Minibinder variants against molybdopterin-guanine dinucleotide biosynthesis protein A

This site asked a binder to cover exposed hydrophobic side chains while accommodating nearby charges of both signs. The target was molybdopterin-guanine dinucleotide biosynthesis protein A from Alphaproteobacteria, and the binder was a helical protein of 92 residues. Every structure and binding effect described here was computed, not measured.

Target sequence: MRAEVSRELTIRLGVLAEKRRPVSRWVKEIWLPVGVMPPSDGFAIGHEIMRDEKRTRYFMGVHDLTVHATETEAYVHNFNASTPALFVALRRTTNPDHPLPWFVHVVTASPYLAQDLDDSGEDIVERVAMPPEIESALKEFCNRHHTEEVFKKRRRDKVDVEEHKFGKEPIFERPGSSGEGPSSG

Starting binder: GKLKEMLEDLKELIKELSEENYEEVLELAKVIAKELRKQGKVKEGDIFLGGFMWEFSLRIRQKWREGKLSDEEVEEFKEFLIEEVEEMLKEQ

The predicted pose of the binder on its target:
């Protein structure tokens, strides 16, 4: 028997980011991820997708979204917190030959990894829309590798959940904001 | 001085906070935190950025992009951010 079902799912995605014109005299540049698209072999990194007076949108290359069976709790948290999202981290390049000053460091569906990267202070980390086909694939993956009992019990026991509101750590807690000392359930 | 000017400019950006400019608000907050660190105020810079990023990063940015914030919630958010900036201004 192989290791049951595949314990990883890898999805190739084209990544889009924008350089936006700052208003403030103190801000040199504004960069942020803005979305994902189907992978494209026809665009080079740095290809201008769109430009107007306020922004230029660039193709940032094709990157892997890797989904791990050991991370399903993070993906479940993603679905529960708000509209499901992907997280893209941009990192400043040190390669002078790179066509843009930023490159895609990580694409992930894990809000925990996204928080860790954001806490470093070196990366630009942003939520982008999760395409419906990715959402469906990720939910199917989680169903195979993560028990739905946690979801169903939590919905049925909403009153009891109020007493356990610190059973799962928020992905966006500030460093040093540890007044309750939350513990994972 | 320079830090005071940055904080005043940040306050003005927050007054006009929108879906278009909130990334710049965050970038300016990062610039201010970096300036605090250059002045030897590393802990203050980290606390300032953590507070700003935390309130922006939680539910507020996502709900705002989805149109799920009321005008009152947006104004409360702006007031929170302005209070953070004004606390820093008192130290300048």

Initially, binder helices 1 and 2 lay against the target loop spanning P22 to V27, while helix 4 met target T83, E126 and R127. Each variant was made from, and compared with, the best design up to that point, called the working design.

1. G51W and M53R, both in helix 3, together ranked better and were kept. M53 had only grazed target D118, whereas R53 formed a salt bridge with it and hydrogen-bonded to its backbone in a shifted pose. Position 51 had no steady contact before or after. The new charge pair was a plausible cause, although neither mutation was tested alone.

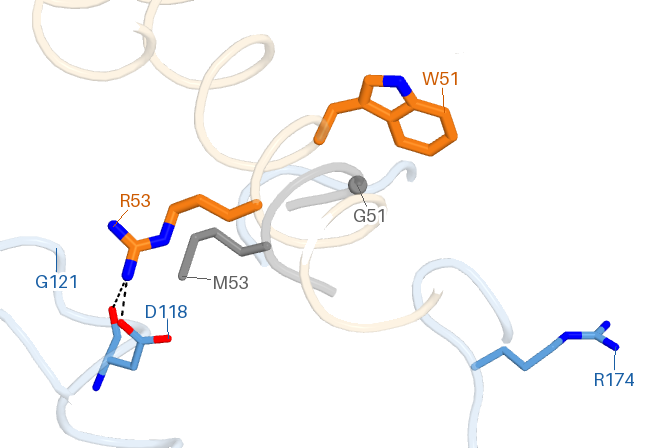
M53R and G51W with target D118, G121 and R174, showing old side chains in gray, new ones in orange and target residues in blue. These views use one predicted model apiece and draw its polar contacts as dashes; the text follows the consensus of the predictions, so the two can differ.

2. D9Y, in helix 1, was predicted to impair binding severely. D9 had paired with target R25 and both hydrogen-bonded to and packed against W26. Tyrosine gave no reliable pose, probably because a bulky neutral ring could not replace the compact carboxylate.

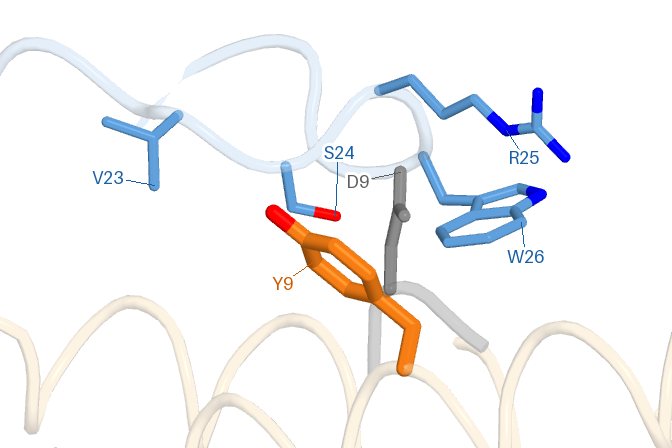
D9Y with target V23, S24, R25 and W26.

3. With R53E in helix 3, the variant ranked far worse. Arginine had engaged the side chain and backbone of target D118, and the glutamate variant could not be placed confidently. Reversing the charge presumably turned attraction into repulsion.

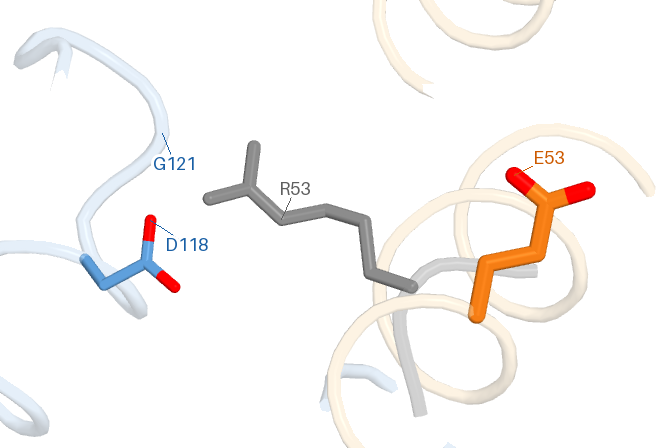
R53E laid onto the earlier pose, with target D118 and G121.

4. L28F in helix 2 and R53Y in helix 3 made the design much less likely to bind, by the model. No dependable pose emerged. Phenylalanine may have crowded target W26 and V27, where leucine had fitted, while tyrosine gave up the charge facing D118. Either could have been responsible.

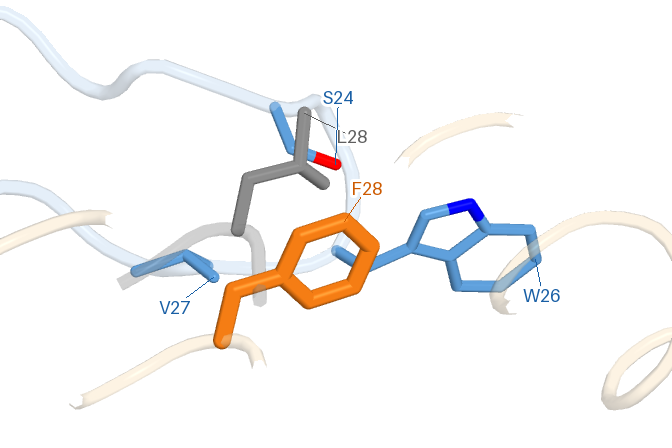
L28F with target S24, W26 and V27.

5. The pair E5D and E24K, in helices 1 and 2, ranked far worse. E5 had bridged to target R25 and rested on W26, while E24 had packed against target P22, V23 and I30 and hydrogen-bonded to the backbone of V23 and S24. The new pose was uncertain. Aspartate may have fallen short, and lysine could not accept hydrogen bonds from backbone amides.

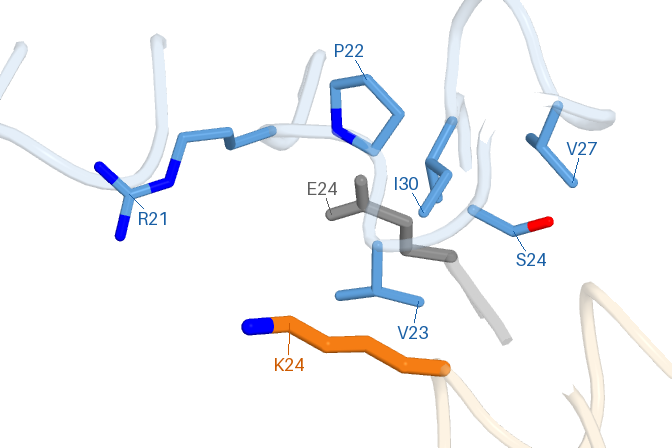
E24K with target R21, P22, V23, S24, V27 and I30.

6. E5M in helix 1, combined with the loop mutation E20D, was predicted to impair binding. The variant had no trustworthy placement. Methionine could not maintain the salt bridge to target R25, which seemed the likelier cost because E20 had only brushed target R20 and R55.

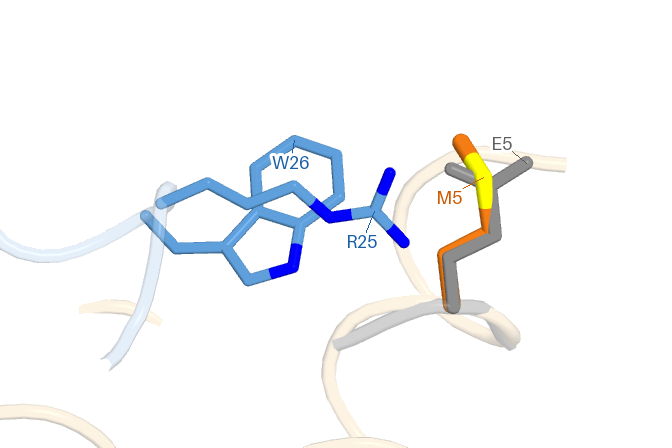
E5M laid onto the earlier pose, with target R25 and W26.

7. L13Y in helix 1 and E24Y in helix 2 together ranked far worse. L13 had made only marginal contact with target S24, but E24 had held the loop's backbone. The pose became uncertain, perhaps through loss of that carboxylate, the bulk of the new rings, or both.

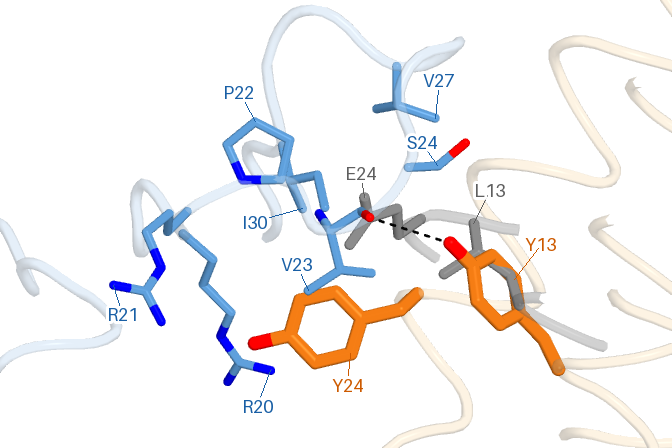
E24Y and L13Y with target R20 through S24, V27 and I30.

8. By the model, E27D in helix 2 made binding much less likely. E27 had lain against target V27, and aspartate yielded no convincing pose. Since the charge was unchanged, the length of the side chain appeared to matter.

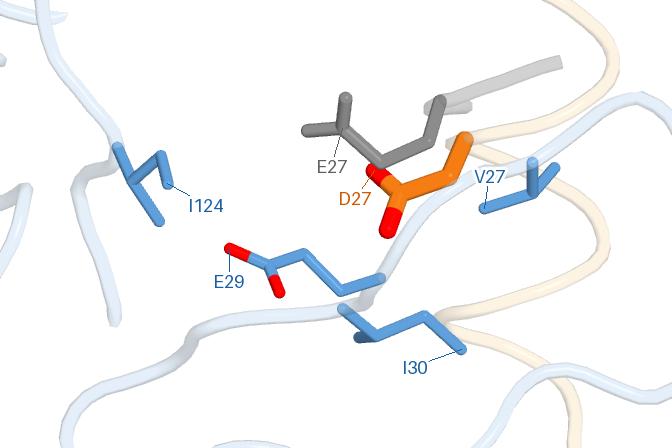
E27D with target V27, E29, I30 and I124.

9. G50H, in helix 3, ranked worse. Neither residue contacted the target steadily, although the pose shifted and binder F80 came to rest on target R174. These contacts did not explain the decline.

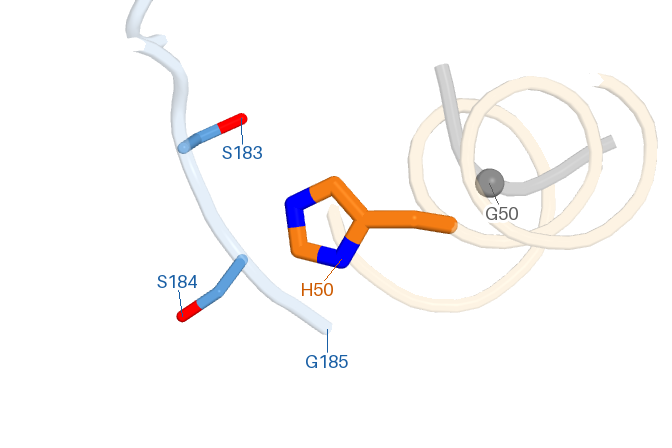
G50H with target S183, S184 and G185.

10. R65N, in helix 4, left predicted binding about the same and was not kept. In the working design, R65 had sat near the like charge of target R127. Asparagine only skimmed target T83 and R127, and binder E66 packed against T83 as the pose moved. Removing the apparent repulsion brought no clear benefit.

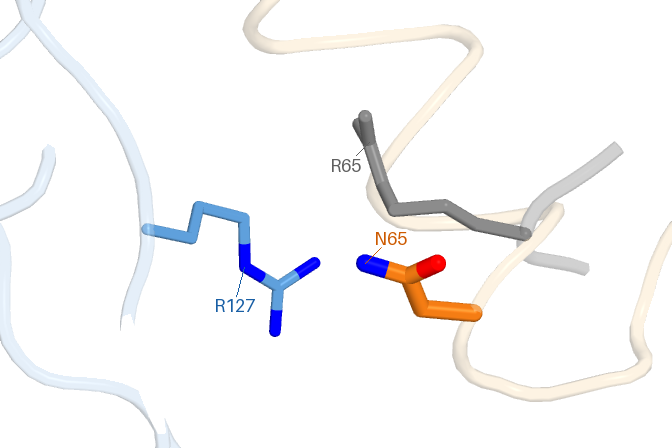
R65N with target R127.

11. W54R, in helix 3, ranked better and entered the working design. The pose changed, but neither side chain had a steady target partner, so direct contacts offered no explanation.

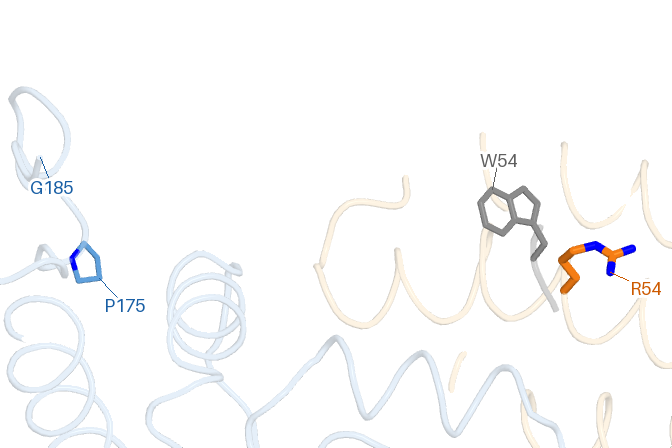
W54R with target P175 and G185.

12. E55A, also in helix 3, was predicted to improve binding greatly and was carried forward. Position 55 made no steady contact in either form. As the binder shifted, its L58 gained packing against target D118 and its L13 lost packing against V23. The effect was probably indirect, perhaps from removing a negative charge that had disfavored this pose.

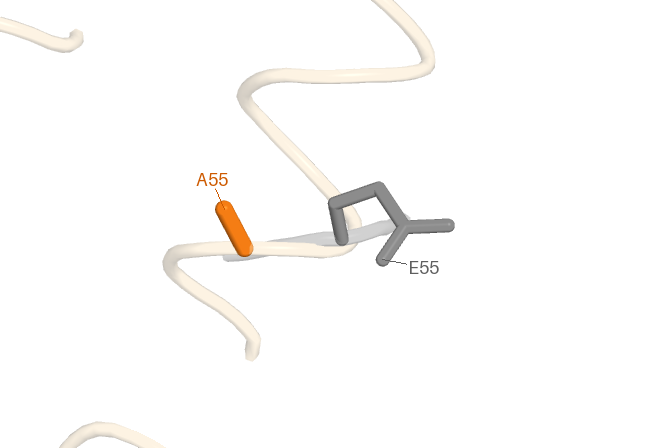
E55A, with no target residue close enough to be drawn.

13. Combining M6W in helix 1 with V31F in helix 2 gave a variant that ranked far worse. W6 packed against target W26 as methionine had, and F31 did so where valine had scarcely reached, but binder K2 lost its contact with that ring. The larger aromatics may have overcrowded the patch, though their effects were not separated.

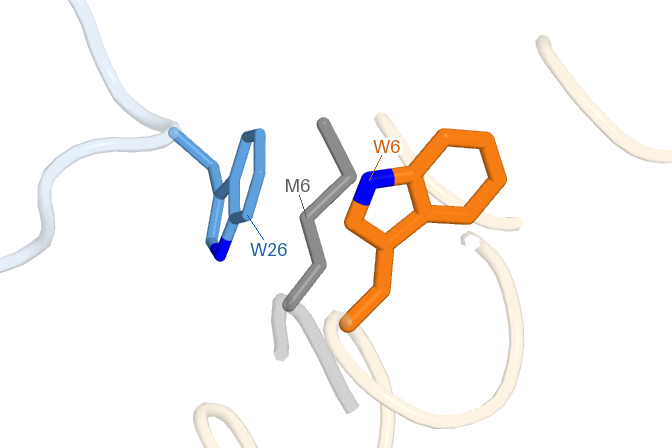
M6W with target W26.

14. E24D in helix 2 and D46N in helix 3 ranked about level with the working design and were not retained. D24 kept the backbone hydrogen bond to target V23 and the packing against V23 and I30, but lost P22 and S24. Position 46 had no steady contact either way. A shift in pose may have compensated: binder L13 and E27 gained packing against target V23 and I30, respectively, and binder E23 no longer sat close to target E126.

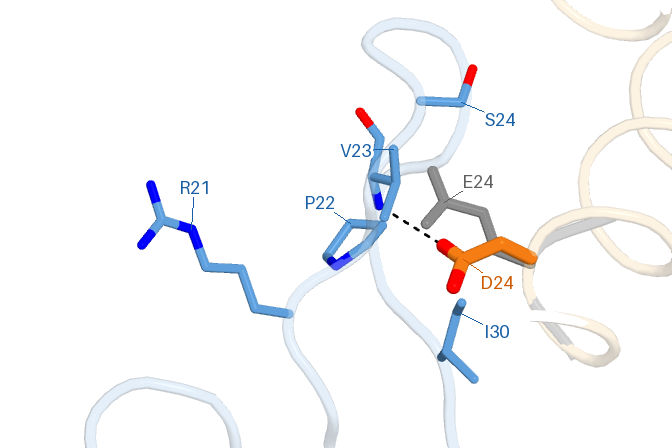
E24D, with the old binder laid onto the new pose, beside target R21 through S24 and I30.

15. E23R in helix 2 and F77I in helix 5 made the design more likely to bind, by the model, and both were kept. E23 had faced the like charge of target E126. R23 formed a salt bridge with it, hydrogen-bonded to the V125 backbone and packed against I30. In the shifted pose, binder L13 regained target V23, while binder R65 lost its bridge to E126 and approached R127. Position 77 had no steady contact, so the charge reversal was the likelier cause, though it was not isolated.

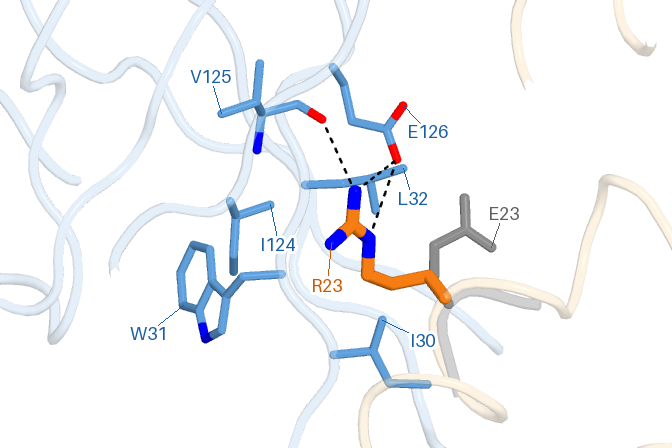
E23R with target I30, W31, L32, I124, V125 and E126.

The best design carried E23R, G51W, M53R, W54R, E55A and F77I, and ranked far better than the start.

Final binder: GKLKEMLEDLKELIKELSEENYREVLELAKVIAKELRKQGKVKEGDIFLGWFRRAFSLRIRQKWREGKLSDEEVEEIKEFLIEEVEEMLKEQ

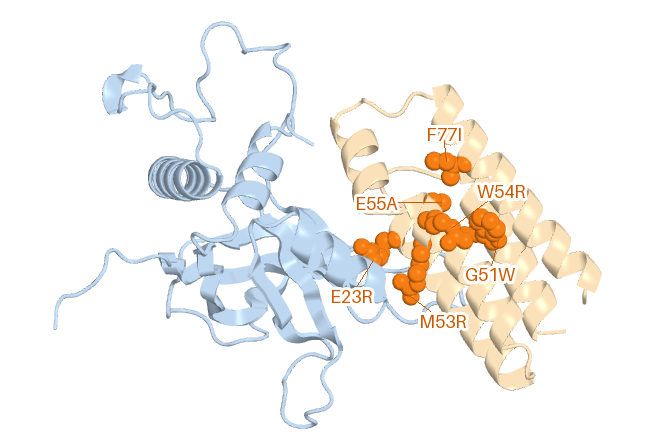
The final complex, with the target pale blue, the binder pale orange and side chains that differ from the start as orange spheres.

Along the target loop, the predictions favored acids at binder positions 5 and 9 to meet R25, and a carboxylate at 24 to hold the backbone. Binder K2, M6, E27 and L28 supplied packing around target W26 and V27. Opposite target D118 and E126, the predictions favored arginine: in the final pose binder R23 paired with E126 and R61 with both acids, while R53 had moved onto target G121. Binder L58 added aliphatic packing against target A114, Q115 and D118, and R54 and A55 were preferred despite lacking steady contacts. By the model, the changes to avoid were removing the loop-facing acids, shortening E27, placing an acid at 53 or histidine at 50, and adding bulky aromatics around target W26, although several of these were seen only in paired mutations.